# Nanobody substitutions against a DUF1064 domain

The binder covered a helix and a neighbouring strand near the N-terminus of a DUF1064 domain-containing protein from Eubacteriales, a surface mixing hydrophobic and charged side chains. All structures and outcomes here came from computational prediction and may not reflect real binding.

Target: MPESEKRYYRDVILPKVACGLVVKVQEQIVFELLPEKAYCGLKLPKARYKPDFVLTYEDGTVEIVEVKSRFTRRMQRDYIYRRRLFIDLVAEPRGWKFTEWYADKED

Starting nanobody: QVQLQESGGGLVQAGGSLRVSCAASGRSISSLIMAWFRQAPGKEREFLAAMLFGGRIAYGDSVRGRFTISRDYAKNSVDLQLDGLRPEDTAVYYCAATEIWKYSGVYYYDYYWGQGTQVTVSS

Predicted complex (target, then binder):
Amino acid sequence: MPESEKRYYRDVILPKVACGLVVKVQEQIVFELLPEKAYCGLKLPKARYKPDFVLTYEDGTVEIVEVKSRFTRRMQRDYIYRRRLFIDLVAEPRGWKFTEWYADKED
Amino acid sequence: QVQLQESGGGLVQAGGSLRVSCAASGRSISSLIMAWFRQAPGKEREFLAAMLFGGRIAYGDSVRGRFTISRDYAKNSVDLQLDGLRPEDTAVYYCAATEIWKYSGVYYYDYYWGQGTQVTVSS
Repeated sequence: MPESEKRYYRDVILPKVACGLVVKVQEQIVFELLPEKAYCGLKLPKARYKPDFVLTYEDGTVEIVEVKSRFTRRMQRDYIYRRRLFIDLVAEPRGWKFTEWYADKED
Repeated sequence: QVQLQESGGGLVQAGGSLRVSCAASGRSISSLIMAWFRQAPGKEREFLAAMLFGGRIAYGDSVRGRFTISRDYAKNSVDLQLDGLRPEDTAVYYCAATEIWKYSGVYYYDYYWGQGTQVTVSS
């Protein structure tokens, strides 16, 4: 786990756990966005998205969290497309929140 | 298996101070999130303070500046110093511990509660 993700868990998530707001935290969860298929002789691989954290709140609210630096966000060319697909296909239909958290001290 | 025992409650005059203590057994407090809550009759349980890992502390908004959480590794205990007490602070004060488990990328939280200690503030 990168240092920025450790900081987010320690400084943001754990206080919410301690006061009872967050009741479940998942990492390494893979969402399948589009299945693999063939089209005109092309083999199209499945599209997947793996957020840094999935938080479940005591009221049932779900929040997807991406821990980013401004540098890493600019350098991850595929991220903006995976984010858009995930939001459109998974998060928005379910009313899930999506948060990008920028680590001040990363890099 | 974590057992929690609160002590130090009692009757105190408004403006006074009291220290409540929570002794843990079964696990070191170094591996637990230790927290204090209170509940007055007819009200919901209210978060007061937590001792997080690495000595980090979180306070509830209503008690910021008046209550101070501290820990004692030798006694395996966490204390809450209650200063500037008012009649509306009258409640049962509960110690809680959170044990964290991680399995297959999921964090699980087991909660343990003490029996509570009564704090009564007279006018």

Numbering runs sequentially along each chain rather than following an antibody scheme. Every substitution was made in the nanobody, on the running best.

## Trial 1: I100L

Ile100 in CDR3 only grazed target Tyr9 and Leu14. The model said I100L weakened the interface, so the starting design stayed. Leucine brushed only Tyr9, while binder Arg56 lost its hydrogen bond to the target Arg10 backbone and binder Lys102 stopped resting against target Glu27. Moving the side-chain branch may have disturbed the loop.

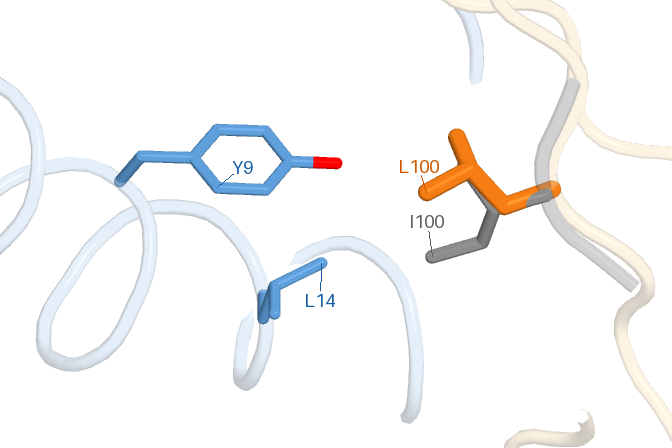
I100L near target Tyr9 and Leu14, with the old side chain gray, the new one orange and target residues blue. Here and below, any dashes link polar atoms that lie close in one sampled model; only those that persist from model to model count as bonds in the text.

## Trial 2: K102R and Y111L

In CDR3, Lys102 formed a salt bridge with target Glu27, and Tyr111 lightly touched target Val17 and Val22. For the K102R/Y111L variant, predicted binding strength shrank sharply. No reliable complex emerged. Arginine kept the charge but changed its geometry, and leucine removed a ring; either could have been responsible.

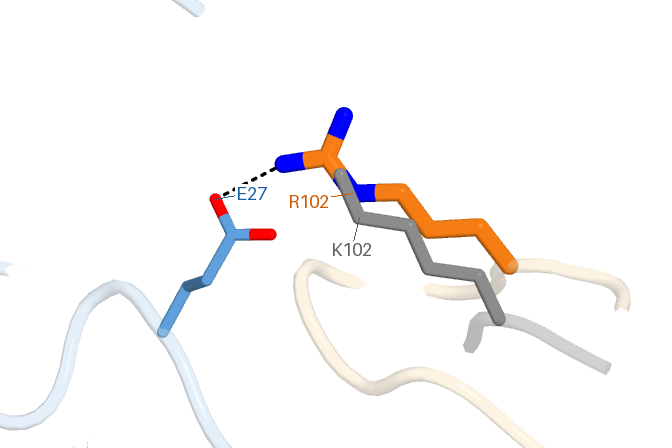
K102R beside target Glu27.

## Trial 3: A58S and G105N

Ala58 in CDR2 had no lasting target contact, while Gly105 in CDR3 made a backbone-to-backbone hydrogen bond with target Glu27. The A58S/G105N variant showed better predicted binding and became the running best.

Asn105 kept that bond, lay against Glu27 and added a side-chain hydrogen bond to its backbone. Ser58 grazed target Pro15. Binder Tyr111 gained a hydrogen bond to the target Val17 backbone, although binder Tyr107 lost one to Glu27 and Lys102 packed less against it. The amide plausibly helped secure the strand's end, but neither substitution was tested alone.

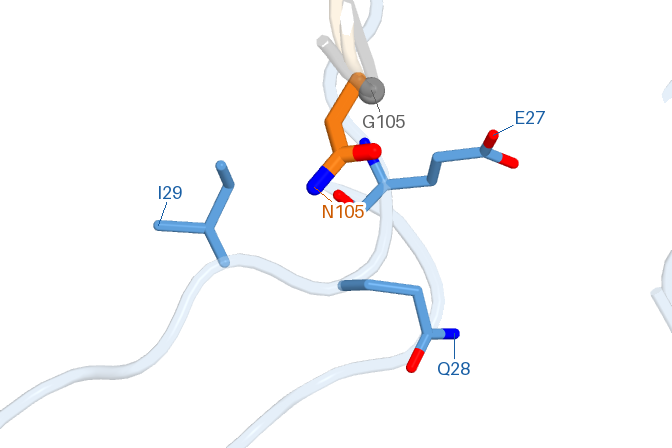
G105N with target Glu27, Gln28 and Ile29.

## Trial 4: V106Y and Y109D

In CDR3, Val106 rested on target Lys24 and Gln26. Tyr109 hydrogen-bonded to target Tyr9 and lay against Val17, Val23, Lys24 and Val25. Binding of the V106Y/Y109D variant was computed to be far weaker than that of the running best, with no dependable pose. A charge among valines was a likely liability, though added bulk at 106 could also have mattered.

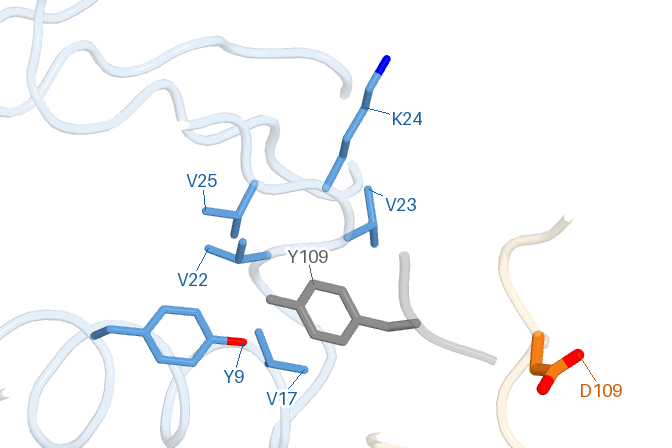
Y109D laid onto the earlier pose, near target Tyr9, Val17 and Val25.

## Trial 5: I33T

Ile33 in CDR1 sat against Ala18 of the target helix. The model said I33T greatly weakened the interface, and it could not place the binder with confidence. Threonine is also β-branched but smaller and polar, which suggested that this spot needed a well-fitting hydrophobic group.

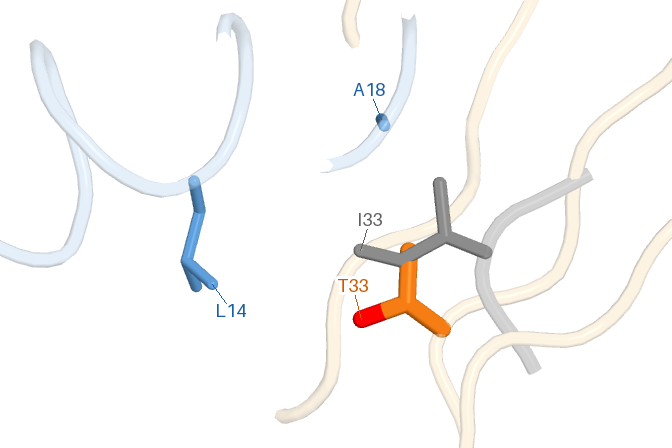
I33T near target Leu14 and Ala18.

## Trial 6: Y108T

Tyr108 in CDR3 made no persistent contact with the target. For the Y108T variant, predicted binding strength grew, and it became the running best. Threonine made no persistent contact either, so contacts did not explain the gain. Its preference for extended backbones may have suited this stretch of the loop.

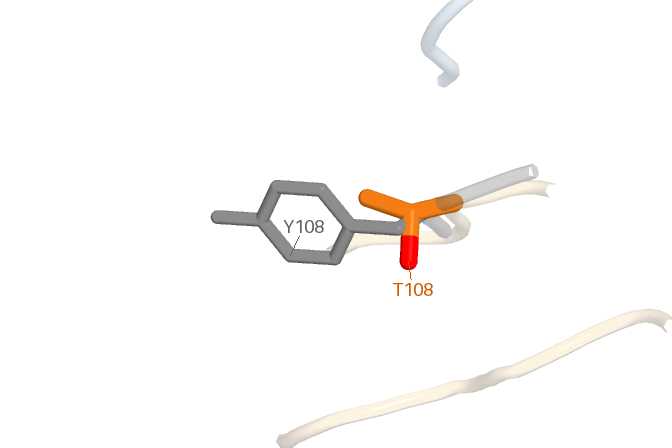
Y108T, with no target residue close enough to be drawn.

## Trial 7: I100K and Y109I

Ile100 skimmed target Tyr9 and Leu14, while Tyr109 bonded to Tyr9 and covered the target's valines. The I100K/Y109I variant showed much poorer predicted binding and no trustworthy pose. Isoleucine could not supply tyrosine's hydrogen bond, and lysine brought charge near hydrophobic residues, but their effects could not be separated.

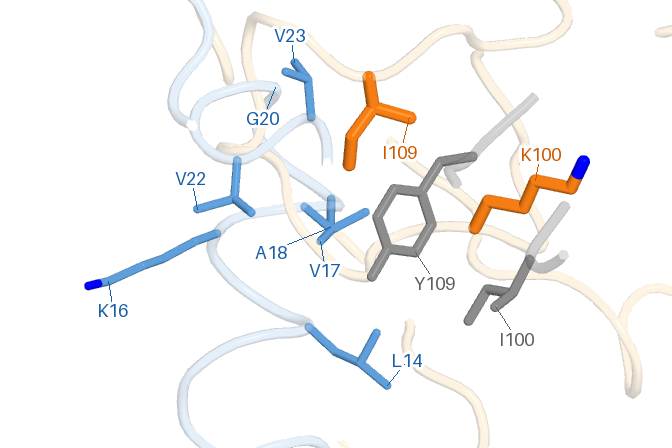
Y109I and I100K laid onto the earlier pose, near target Leu14, Val17 and Val23.

## Trial 8: Y109D

Tyr109, which bridged target Tyr9, Val17 and the Val23–Val25 stretch, was now changed alone. Binding of the Y109D variant was modelled as far weaker than that of the running best, without a settled pose. Aspartate was thus damaging without V106Y, probably because it replaced a broad ring with a short, charged group on a hydrophobic patch.

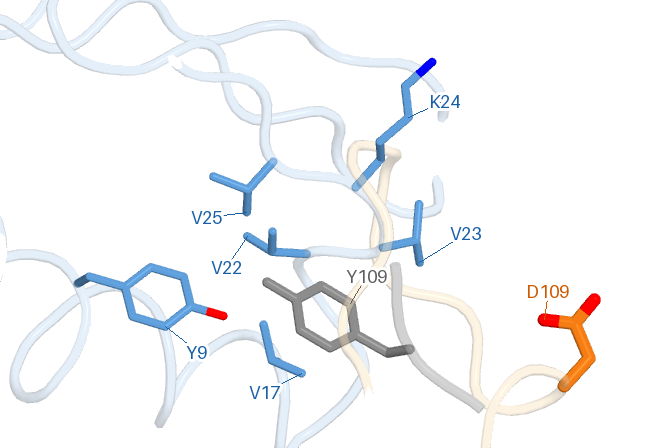
Y109D laid onto the earlier pose, near target Tyr9, Val23 and Val25.

## Trial 9: F53L and Y109W

Phe53 in CDR2 leaned on target Leu14, and Tyr109 linked target Tyr9 to the valine patch. The model said F53L with Y109W weakened the interface.

Leu53 hardly reached Leu14. Trp109 covered the patch and added target Val22, but lacked the Tyr9 hydrogen bond. Binder Asn105 lost its side-chain bond to the target Glu27 backbone, and Val106 left target Lys24. Binder Lys102 and Tyr107 regained contacts with Glu27, and Tyr111 bonded to the target Ala18 backbone. A large ring apparently preserved the pose, though either substitution could have caused the decline.

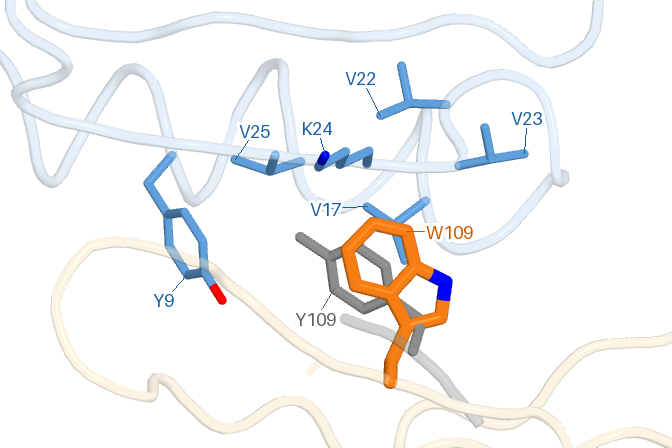
Y109W with target Tyr9, Val17 and Val22 through Val25.

## Trial 10: Y109T

Tyr109 offered a hydroxyl to target Tyr9 and a ring to the nearby valines. For the Y109T variant, predicted binding strength fell steeply, and no credible pose remained. Threonine has a hydroxyl too, but was probably too short to reach Tyr9 or cover the patch.

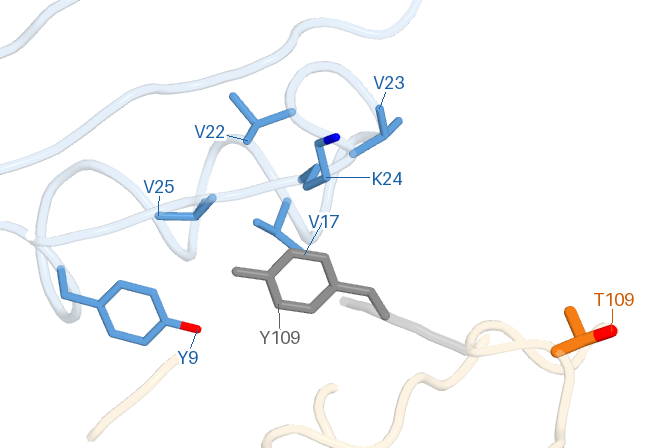
Y109T laid onto the earlier pose, near target Tyr9, Val17 and Val25.

## Trial 11: T98V and Y111F

In CDR3, Thr98 grazed target Val17, and Tyr111 hydrogen-bonded to that residue's backbone. The T98V/Y111F variant showed better predicted binding and became the running best.

Val98 still grazed Val17. Phe111 gave up the hydrogen bond and brushed target Val17, Ala18 and Gly20, while binder framework Phe47 gained contact with Ala18. Each substitution removed a hydroxyl, which may have suited the helix's nonpolar end, but neither could be credited alone.

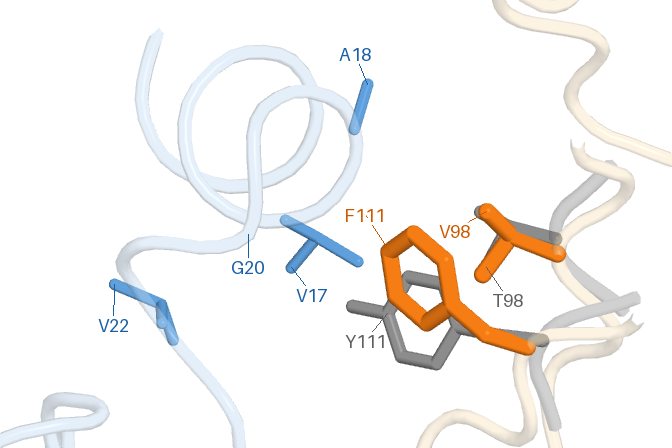
Y111F and T98V near target Val17, Ala18, Gly20 and Val22.

## Trial 12: I33F and I100N

Ile33 rested on target Ala18, and Ile100 lay at the edge of target Tyr9 and Leu14. Binding of the I33F/I100N variant was predicted to be far weaker than that of the running best, with no convincing placement. Phenylalanine may have crowded the helix, or asparagine may have unsettled CDR3.

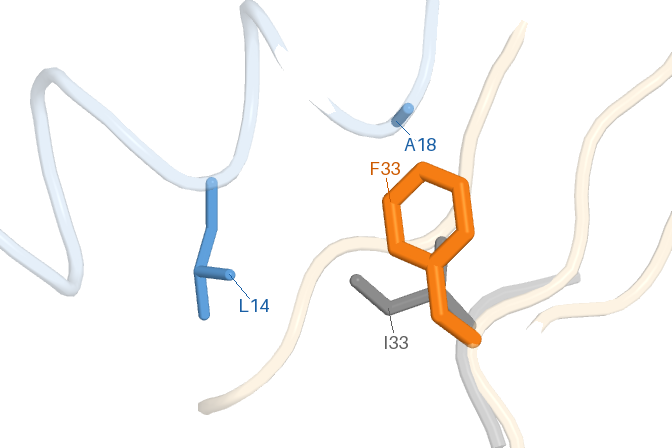
I33F laid onto the earlier pose, near target Leu14 and Ala18.

## Trial 13: T108I

In the running best, Thr108 now lightly touched target Val23 and Lys24. The model said T108I weakened the interface. Isoleucine pressed more fully against Lys24, so added contact did not account for the result. Since both are β-branched and threonine had also beaten tyrosine, small size or polarity seemed to matter more than branching.

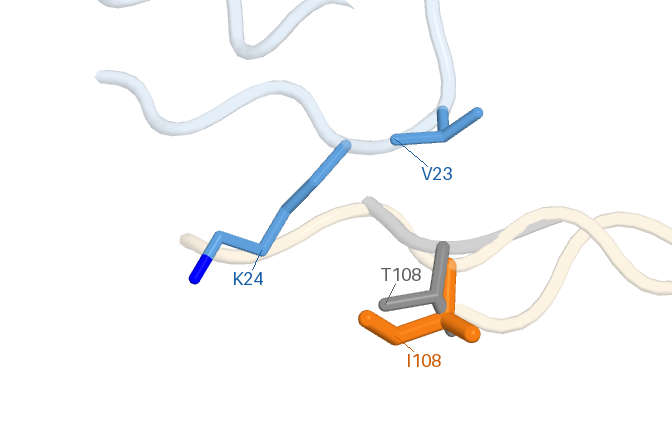
T108I beside target Val23 and Lys24.

## Trial 14: F53Y

Phe53 lay against target Leu14. For the F53Y variant, predicted binding strength held about level, and the running best was unchanged. Tyrosine kept the Leu14 contact, suggesting that the ring did the work and the hydroxyl was merely tolerated.

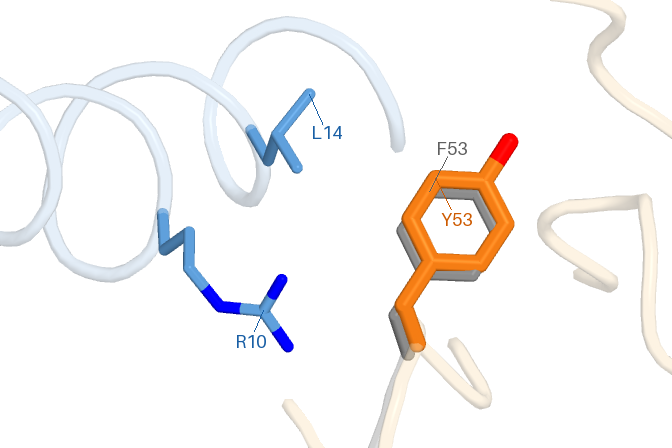
F53Y near target Arg10 and Leu14.

## Trial 15: L52R and N105Q

Leu52 in CDR2 sat on target Pro15, and Asn105 held the target Glu27 backbone through hydrogen bonds. The L52R/N105Q variant showed much poorer predicted binding, and its position on the target was uncertain. Arginine put charge at a nonpolar contact, while glutamine's longer reach may have misplaced the amide; either could explain the loss.

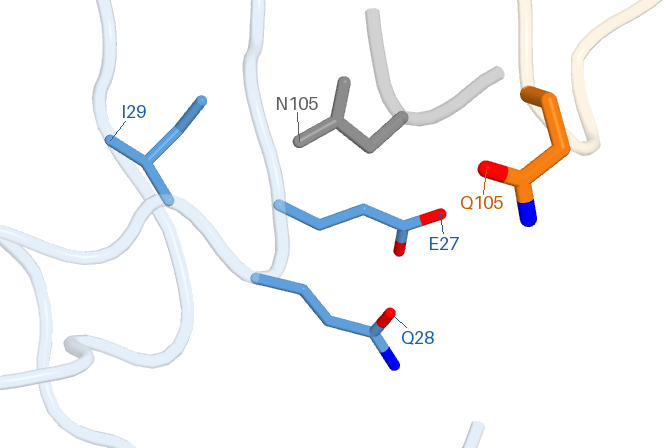
N105Q laid onto the earlier pose, near target Glu27, Gln28 and Ile29.

## Trial 16: V106T

Val106 lay across target Lys24 and Gln26. Binding of the V106T variant was computed to be on par with that of the running best, which was retained. Threonine kept both contacts, probably because it matches valine's shape and these polar neighbours tolerate a hydroxyl.

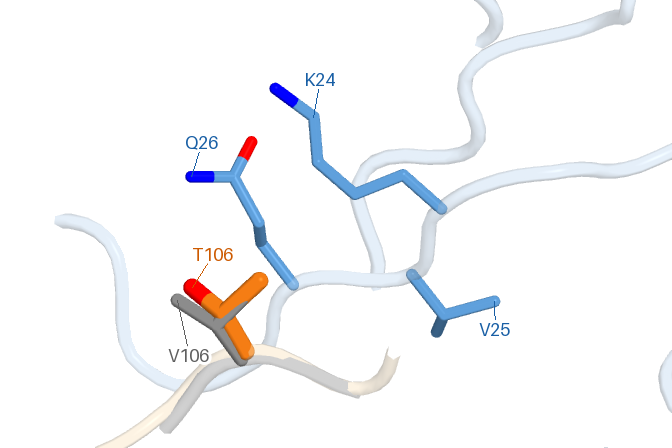
V106T with target Lys24, Val25 and Gln26.

## Trial 17: A50L and K102N

Ala50 in CDR2 just reached target Ala18, and Lys102 paired with target Glu27. The model said A50L with K102N severely weakened the interface, leaving no reliable pose. Leucine may have been too large beneath the helix, and neutral asparagine could not form the salt bridge. Their shares remained unresolved.

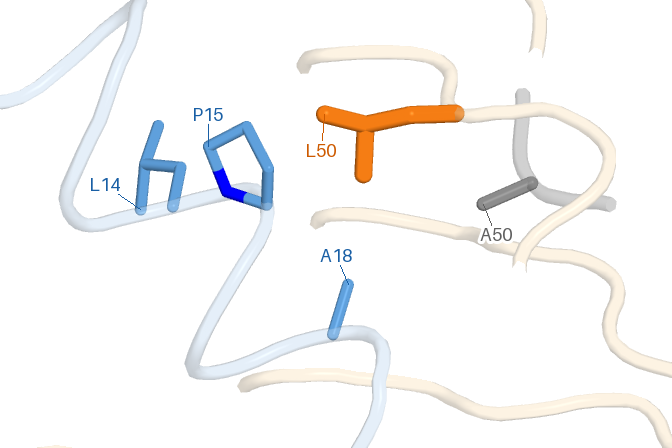
A50L near target Leu14, Pro15 and Ala18.

## Trial 18: V98W and V106T

Val98 skimmed target Val17, and Val106 rested on target Lys24 and Gln26. For the V98W/V106T variant, predicted binding strength dropped sharply, with no well-defined complex. Because V106T alone had been neutral, tryptophan was the likely cause, presumably too bulky for a space that accepted threonine and valine.

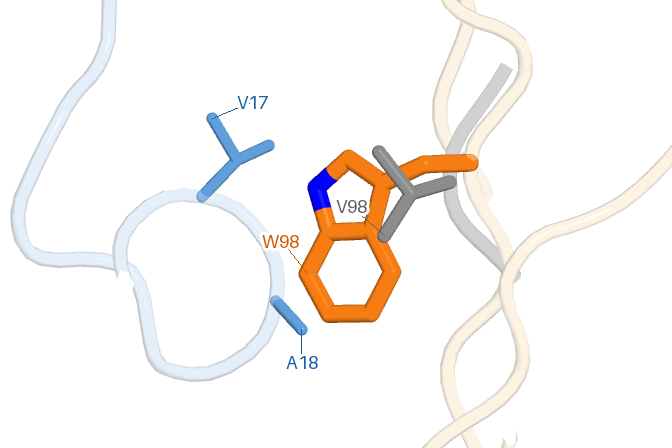
V98W laid onto the earlier pose, near target Val17 and Ala18.

## The resulting design

The overall best came from trial 11 and carried A58S, T98V, G105N, Y108T and Y111F. Its interface was confidently modelled, and its predicted binding was far better than that of the starting nanobody.

Final nanobody: QVQLQESGGGLVQAGGSLRVSCAASGRSISSLIMAWFRQAPGKEREFLAAMLFGGRISYGDSVRGRFTISRDYAKNSVDLQLDGLRPEDTAVYYCAAVEIWKYSNVYTYDFYWGQGTQVTVSS

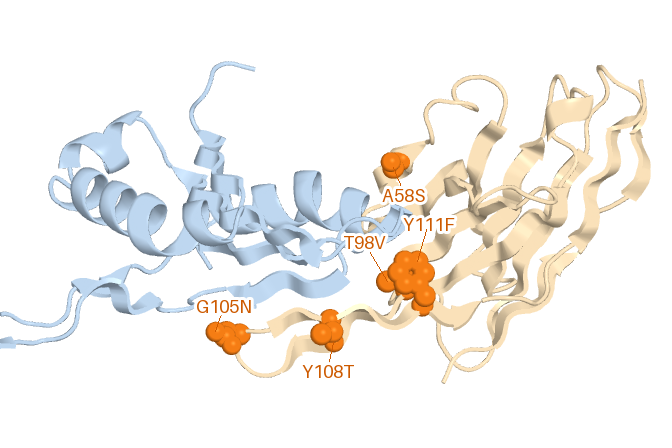
The whole final complex, with the target pale blue, the binder pale orange and side chains differing from the start as orange spheres.

## What this target wants from a binder

Along the target helix, the predictions favored hydrophobic cover: binder Ile33 on Ala18, Phe37 and Phe47 around Cys19, Leu52 on Pro15, and phenylalanine or tyrosine at 53 on Leu14. Binder Arg56 added a salt bridge to target Asp11.

Along the strand, they favored a CDR3 with backbone hydrogen bonds from Asn105 to target Glu27 and from Tyr107 to target Val25, with Lys102 offering positive charge to Glu27. Binder Tyr109 appeared central, its ring covering the valines and its hydroxyl reaching target Tyr9. Valine or threonine suited binder position 106, threonine suited 108, and Val98 with Phe111 was favored as a pair.

The predictions argued against short polar or acidic residues at binder position 109, threonine at 33, leucine at 100, larger side chains at 108 and, by inference, bulk at 98. Changes at 50, 52 and 102 fared badly only in pairs, so those warnings were less certain.